Researcher: A phenylalanine sits among polar residues on a strand of our target, a Big-1 domain-containing protein from Flavobacteriales. The binder is a nanobody.

The target sequence is: MKNFISLLFLIVFLSSCYKEKKTIVTVLVKDENGQSLQNAEVRLFAEPTSTSENNLINDYKNFSNAKGEVFFNLTNIYQPGQTGVGVLALEGKLNSLFGTNIVSIEQEKNNIVQLILY

The starting design is: QVQLVESGGGLVQAGGSLRLSCAASRSLSSNTIMGWYRQAPGKQRELVADILDENIINYADSVKGRFTIARDNAKNTAYLQMNSLKPEDTAVYYCNAYNVGPDGEDLWGQGTQVTVSS

Backbone model:
Amino acid sequence: MKNFISLLFLIVFLSSCYKEKKTIVTVLVKDENGQSLQNAEVRLFAEPTSTSENNLINDYKNFSNAKGEVFFNLTNIYQPGQTGVGVLALEGKLNSLFGTNIVSIEQEKNNIVQLILY
Amino acid sequence: QVQLVESGGGLVQAGGSLRLSCAASRSLSSNTIMGWYRQAPGKQRELVADILDENIINYADSVKGRFTIARDNAKNTAYLQMNSLKPEDTAVYYCNAYNVGPDGEDLWGQGTQVTVSS
């Protein structure tokens, strides 16, 4: 008699160092005093340029959590072997506070950037 | 050790709907993004949708307006409601749980086949 269930464990595999590499942007939203801001609306976007036929039209919008963090998963946007580092714009707002920044995106990494609202 | 168990895949006609479920075997930390990736034959795995909480949700452009992701933390389960299915949605759908931290640990389900016939 064979053990059906006992086999599951090995499938997951000691062996395979397979790991899908994700491209993440982590935005740390703060006020000018360095305090984290919850519920701030953050927009991540790119403007078309005259040098690029492939405009990044997707506006990504999320809201900061209790730690002032916003995450964007951009894994689908940047293909392996694609040349150049993308530069994206950030825009944040909370009540009367507003701020902007830019972030240079390195593929297959967590790209951490601050966004200060004034 | 946490396991992800997917269910809800199958064969459906174009225009139809399916709902995928992904149950984690125990609670996941509050900084864990749950989501769905898919891989069609001969293509790279792509992000379909992911969610940290109701304010931090991402969708692939190809599924916006048709798919909805939701999460029930009390049940440690994520759901992907797939409406207006197209033959292009045919793929193996993999549940993923990604802890956003220094190590960026990934957990993957075994995959569930979704086949959309015309």

Modeller: Every structure and outcome here is computed, with no experiment behind it. Numbering runs sequentially along each chain, not by an antibody scheme. Each round is compared with the reference, the best design so far.

Researcher: The first round changes the binder by I57N in CDR2 and V100L in CDR3. Tighter or looser binding?

Modeller: Far tighter, in the prediction. Binder Val100 only grazes target Thr26 and Asn110, whereas the longer leucine packs against target Phe71, a suitable hydrophobic partner. Position 57 goes from no stable contact to brushing target Asn62. Binder Ile33 and Asp50 also settle against Phe71, and binder Ile56 against target Asn65. Better coverage of the ring may explain the gain, though neither change is isolated. Both enter the reference.

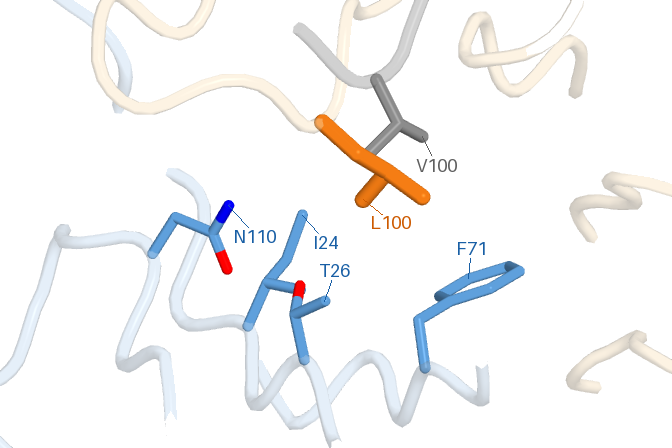
V100L near target Ile24, Thr26, Phe71 and Asn110, with the old side chain gray, the new one orange and target residues blue. Throughout, dashed lines are the polar contacts of just the one model drawn; the text goes by what most predictions agree on, which may be fewer bonds.

Researcher: Tell me whether N57A with D106Q leaves binding better or worse.

Modeller: Much worse, as modelled, with no reliable pose. Binder Asp106, in CDR3, forms a salt bridge with target Lys22 while lying near the like charge of target Glu20. Neutral glutamine would remove both the repulsion and the bridge, and the bridge may matter more. Alanine also replaces binder Asn57, which only brushes target Asn62. Neither change is kept.

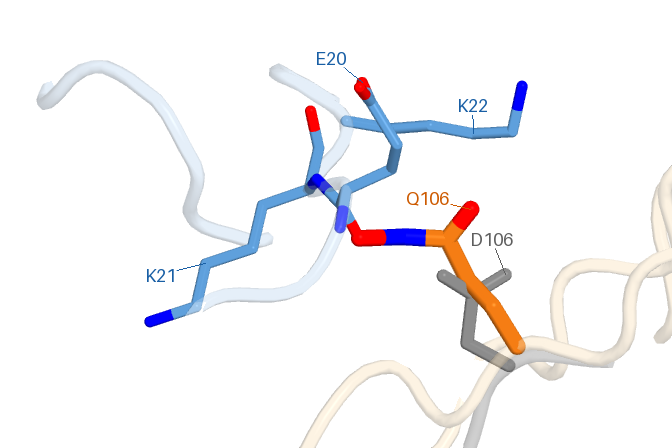
D106Q beside target Glu20, Lys21 and Lys22.

Researcher: Will the target be bound less tightly after I56M and Y59R, both in CDR2?

Modeller: No, more tightly, by prediction. Binder Ile56 rests on target Asn65, Val70 and Phe71. Methionine keeps those contacts and adds target Asn62, plausibly because its flexible, unbranched chain reaches farther across the strands. Position 59 has no lasting contact as tyrosine or arginine, so the visible gain is at 56, although arginine could help indirectly. Both are carried forward.

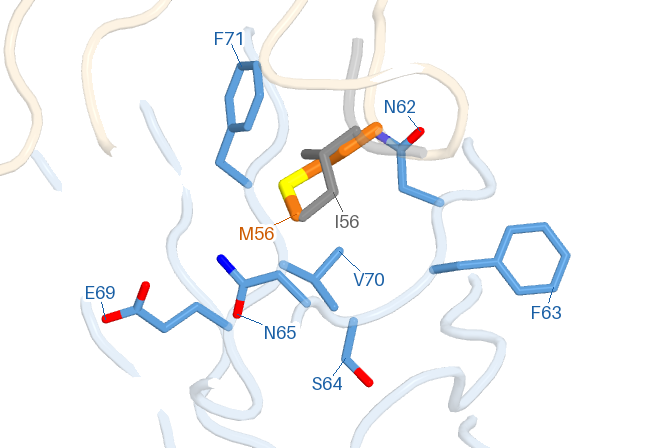
I56M among target Asn62, Asn65, Val70 and Phe71.

Researcher: Can you tell me how binding shifts, if at all, with N55D and N96A?

Modeller: Predicted binding shifts sharply downward, and no dependable pose emerges. Binder Asn55, in CDR2, packs against target Phe63, and their backbones share a hydrogen bond. Aspartate could keep that bond but would put a charge beside an aromatic ring. Binder Asn96, in CDR3, just grazes target Lys22. Either change could be responsible, and both are dropped.

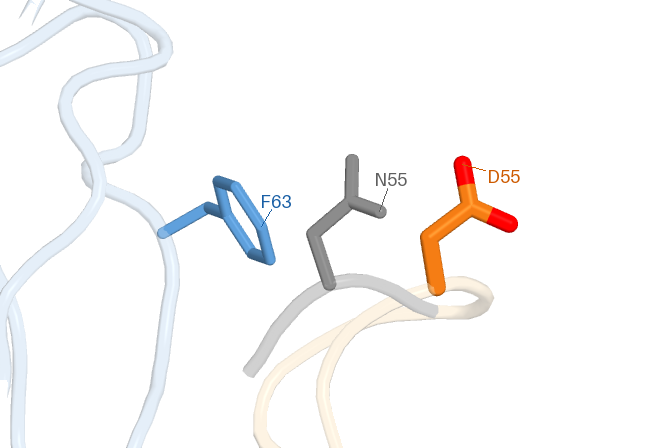
N55D beside target Phe63, overlaid on the reference pose.

Researcher: For N96H with D106Q, which direction does binding take?

Modeller: Steeply downward in the model, without a trustworthy pose. Both binder positions face target Lys22, Asn96 lightly and Asp106 through its salt bridge. D106Q now features in heavy losses with different partners, which suggests the charge matters, though the bulkier histidine may contribute. The reference stands.

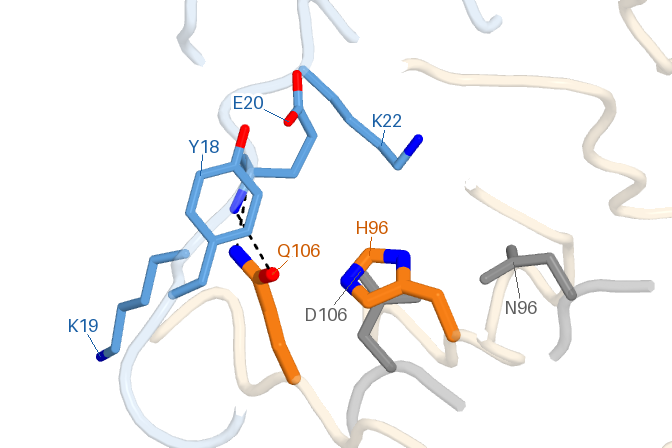
D106Q and N96H near target Tyr18, Lys19, Glu20 and Lys22.

Researcher: Is complex formation favoured or disfavoured by N96F with Y98E?

Modeller: Strongly disfavoured, computationally, with no convincing placement. Binder Tyr98, in CDR3, packs against target Lys22, next to the light touch from binder Asn96. Glutamate might seem a natural partner for lysine, but it gives up a broad ring that can lie along the lysine's hydrocarbon stem. Phenylalanine at 96 may also crowd the spot. Neither is retained.

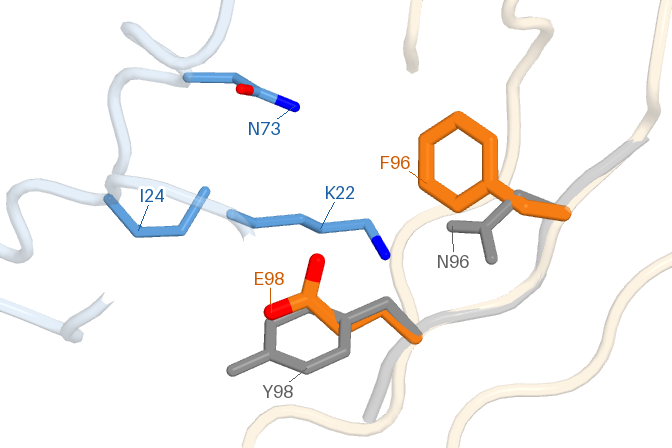
Y98E and N96F near target Lys22, Ile24 and Asn73, overlaid on the reference pose.

Researcher: Tighter or looser after N57F and N96R?

Modeller: Far looser is the prediction, and the pose is unresolved. In the current reference, binder Asn57 hydrogen-bonds to target Asn62 through its own backbone, which phenylalanine could in principle do too. Arginine at 96 would bring a positive charge close to target Lys22, so repulsion is one possible cause. The pair is set aside.

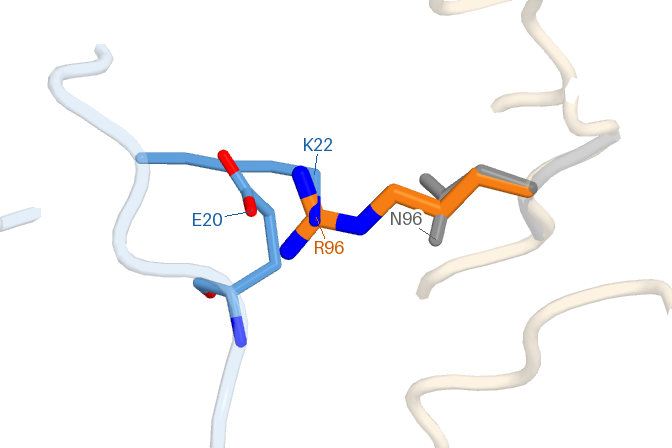
N96R near target Glu20 and Lys22, overlaid on the reference pose.

Researcher: Does D50G with N57G leave binding better or worse?

Modeller: Much worse, as computed, with no credible pose. Binder Asp50, in CDR2, packs on target Phe71 and hydrogen-bonds to target Asn73, and glycine has no side chain for either job. Another glycine at 57 may loosen the backbone that bonds to target Asn62. The reference is unchanged.

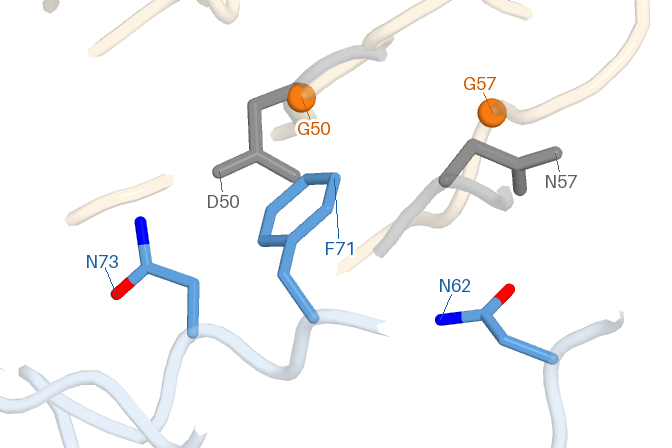
D50G and N57G near target Asn62, Phe71 and Asn73, overlaid on the reference pose.

Researcher: Will the target be bound less tightly after N57I and L100V, which restore the starting residues?

Modeller: No, the prediction is tighter. Binder Ile57 keeps the backbone bond to target Asn62, and Val100 now packs on target Phe71 as leucine does. The framework engages differently: binder Tyr37 gains packing on target Thr75, while binder Gln44 packs on target Asn76 and the backbone of binder Arg45 bonds to it. Binder Leu47 loses its backbone bond to Asn76, binder Ile33 leaves Phe71, and binder Met56 leaves target Asn65.

This becomes the reference. The first round's changes help the starting design, yet undoing them helps once Met56 and Arg59 are present, so their value apparently depends on the surrounding sequence.

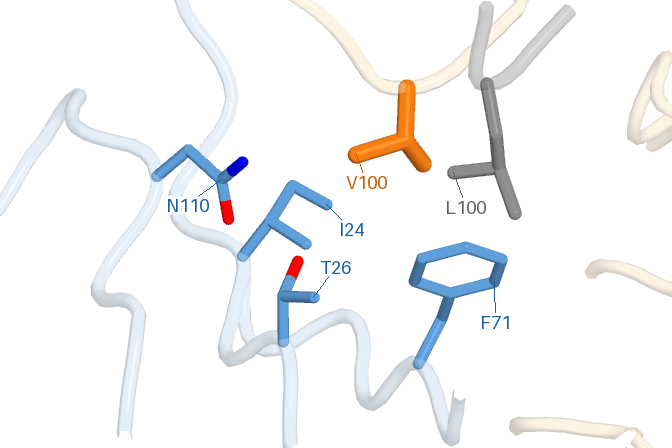
L100V near target Ile24, Thr26, Phe71 and Asn110.

Researcher: How does binding shift, if at all, with N58Y and Y98D?

Modeller: It shifts downward in the prediction, and the pose differs. Binder Asn58, in CDR2, hydrogen-bonds to target Asn62 and the backbone of target Asn73, and packs on Phe72 and Asn73. Tyrosine there packs on target Asn76 instead. Binder Tyr98 lies against target Lys22 and Ile24 and bonds to Asn73, whereas aspartate keeps only Lys22, adding a salt bridge. That bridge seems insufficient to replace the lost network, and neither change stays.

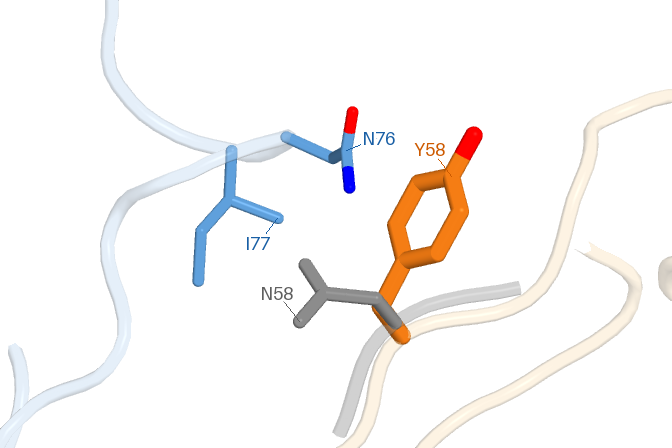
N58Y near target Asn76 and Ile77, with the reference binder overlaid on the variant's pose.

Researcher: Indicate the direction of any change in binding for N55V with N96F.

Modeller: Sharply downward, as predicted, with no settled pose. Branched valine may suit the backbone shape that pairs binder Asn55 with target Phe63 less well than asparagine does. Phenylalanine again adds bulk where binder Asn96 skims target Lys22. Their effects cannot be separated, and both are discarded.

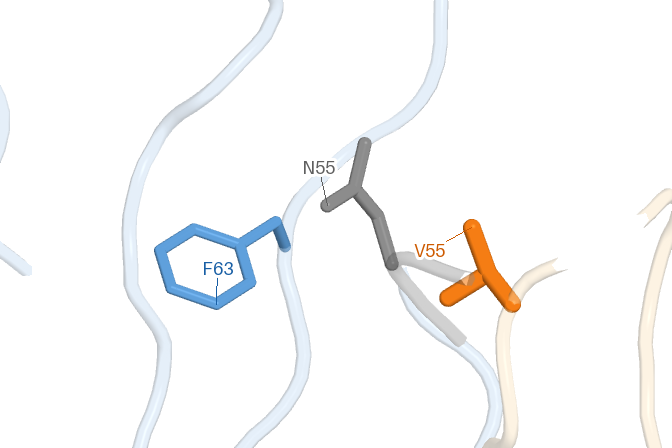
N55V beside target Phe63, overlaid on the reference pose.

Researcher: Is complex formation favoured or disfavoured by N58H with Y98Q?

Modeller: Heavily disfavoured in the model, which finds no reliable pose. Binder Asn58 and Tyr98 both hydrogen-bond to target Asn73. Histidine and glutamine can form hydrogen bonds too, but with different reach and geometry, so polarity alone is probably not enough. The reference holds.

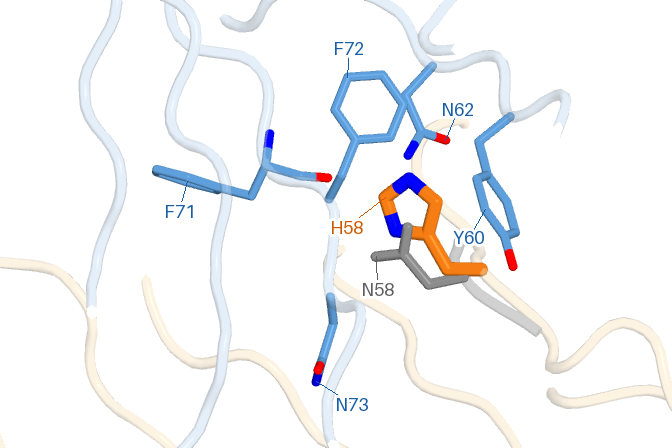
N58H near target Asn62, Phe72 and Asn73, overlaid on the reference pose.

Researcher: Tighter or looser with N55V and Y98R?

Modeller: Much looser, by prediction, and the binder has no clear placement. Arginine would replace the ring of binder Tyr98 with a positive charge beside target Lys22. Valine may again disturb the backbone pairing with target Phe63. Neither goes forward.

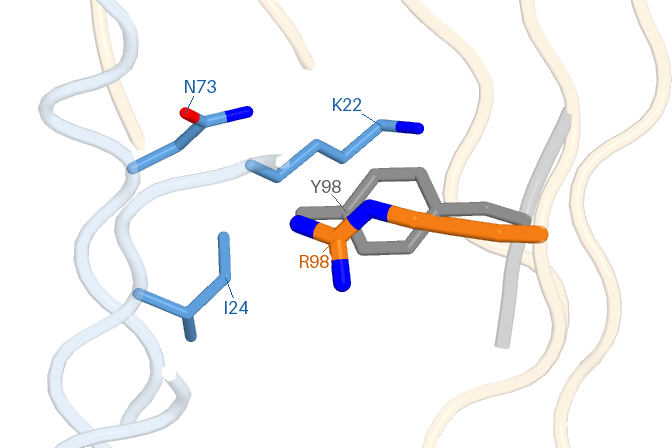
Y98R near target Lys22, Ile24 and Asn73, overlaid on the reference pose.

Researcher: Tell me whether I57V with Y98K binds better or worse.

Modeller: Far worse, as modelled, in a different pose. Binder position 57 loses its backbone bond to target Asn62 and has no stable contact. Binder Lys98 only skims target Ser36, Lys67 and Glu69, having left the tyrosine's site. Trimming isoleucine to valine is conservative, so losing the ring seems the likelier cause. Both are dropped.

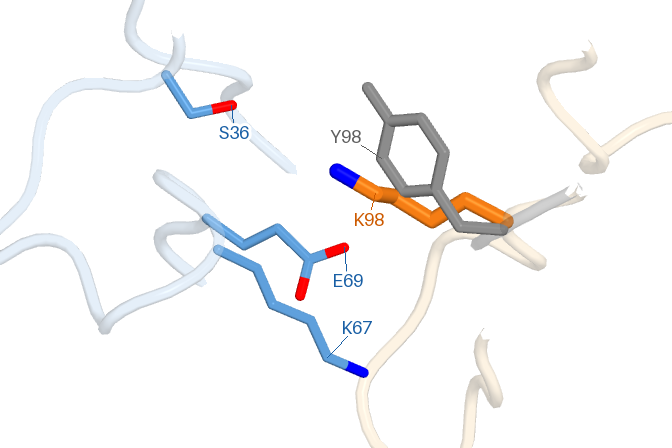
Y98K near target Ser36, Lys67 and Glu69, with the reference binder overlaid on the variant's pose.

Researcher: Will the target be bound less tightly after M56I and Y98R?

Modeller: Yes, much less tightly in the prediction, with another pose. Binder Met56 covers target Asn62, Val70 and Phe71, but isoleucine ends up grazing target Ile112 and Gln114. Binder Arg98 forms a salt bridge with target Glu69 while sitting near the like charge of target Lys30. These contacts appear a poor substitute for the original packing, and the reference stays.

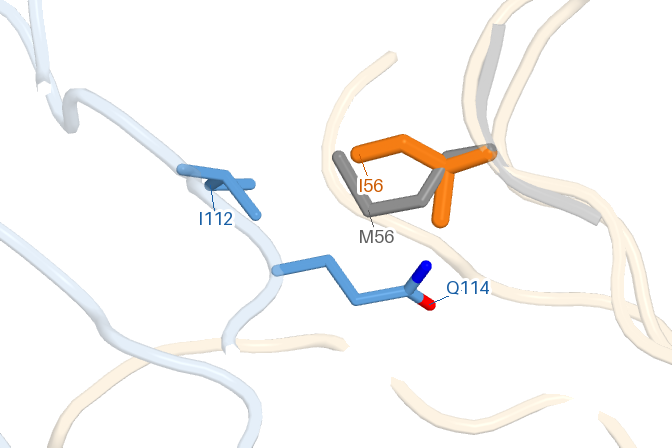
M56I near target Ile112 and Gln114, with the reference binder overlaid on the variant's pose.

Researcher: How does binding shift with N58S and Y98H?

Modeller: Far downward, as computed, and the binder docks differently. Binder Ser58 bonds to target Lys30 and the backbone of target Gly34, while binder His98 packs on target Lys67 and Glu69 and bonds to the latter. Both positions abandon target Asn73, perhaps because the shorter side chains cannot span the original site. Neither is kept.

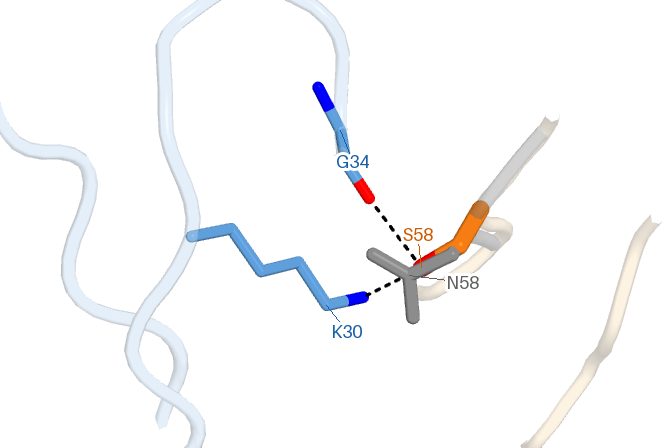
N58S near target Lys30 and Gly34, with the reference binder overlaid on the variant's pose.

Researcher: Which direction does binding take with N31G, in CDR1, and R59E?

Modeller: Steeply downward in the prediction, with a shifted pose. Binder Asn31 brushes target Lys67, and glycine brushes Phe71 instead. Binder Arg59 grazes target Tyr60, while glutamate has no stable contact. Binder Tyr37 loses its packing on target Lys22 and Thr75 and its bond to Asn73, instead packing on Glu20 and bonding to Lys22. Binder Ile33 gains target Asn73. The faint contacts at 31 and 59 do not explain so large an effect. Both changes are rejected.

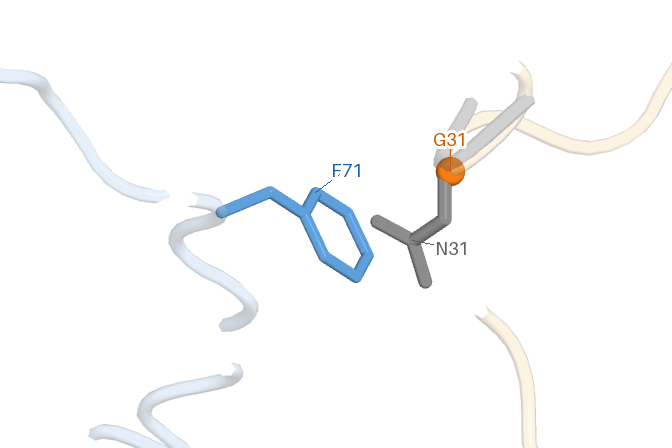
N31G near target Phe71, with the reference binder overlaid on the variant's pose.

Researcher: Is complex formation favoured or disfavoured by N96S with Y98E?

Modeller: Strongly disfavoured, by prediction, with no dependable pose. Serine is a small replacement for binder Asn96 near target Lys22, so crowding is unlikely. That points towards the loss of binder Tyr98 and its contacts with target Lys22, Ile24 and Asn73, though it does not prove it. The reference remains.

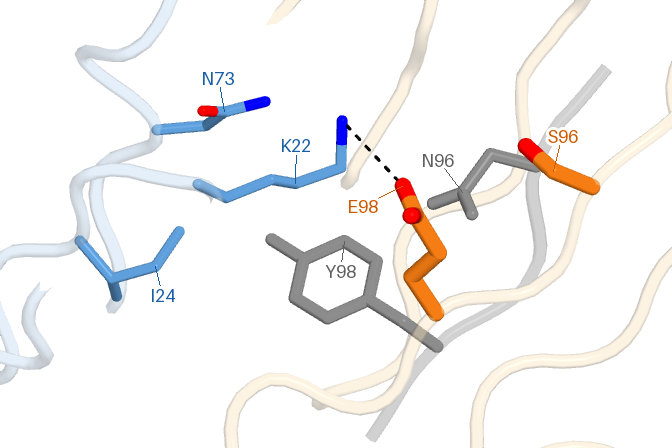
Y98E and N96S near target Lys22, Ile24 and Asn73.

Researcher: Which design is best overall?

Modeller: The one from round nine, which differs from the start only by I56M and Y59R. Its predicted binding is far better than the starting design's, with a confidently modelled interface.

Its sequence is: QVQLVESGGGLVQAGGSLRLSCAASRSLSSNTIMGWYRQAPGKQRELVADILDENMINRADSVKGRFTIARDNAKNTAYLQMNSLKPEDTAVYYCNAYNVGPDGEDLWGQGTQVTVSS

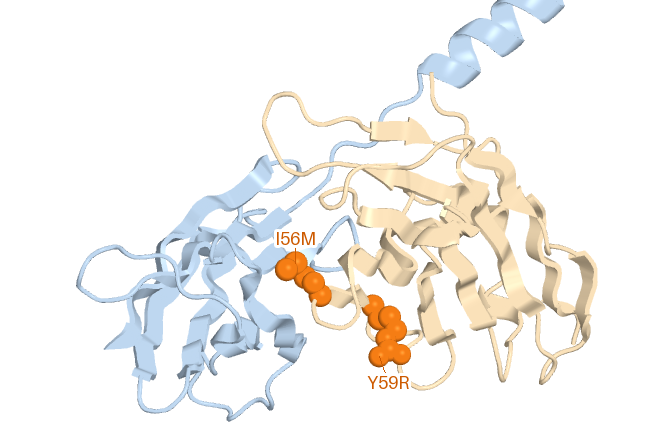
The final complex, with the target pale blue, the binder pale orange and the side chains that differ from the start as orange spheres.

Researcher: What does this target want from a binder?

Modeller: The predictions favour hydrophobic cover for target Phe71, here from binder Met56 and Val100, and precisely placed hydrogen bonds to target Asn73 from binder Tyr37, Asp50, Asn58 and Tyr98. They favour the backbone bonds from binder Asn55 to target Phe63 and from binder Ile57 to target Asn62. Target Lys22 appears to want tyrosine packing plus an acidic partner, binder Asp106. The framework contributes too, with binder residues 44 to 47 along target Thr75 to Ile77 and binder Trp108 on target Tyr18 and Glu20.

They argue against replacing binder Tyr98 or Asn58, neutralising Asp106, or putting glycines in CDR2. Even the lightly touching binder Asn96 and Arg59 look safest left alone. Since changes always come in pairs, each single-position preference remains an inference.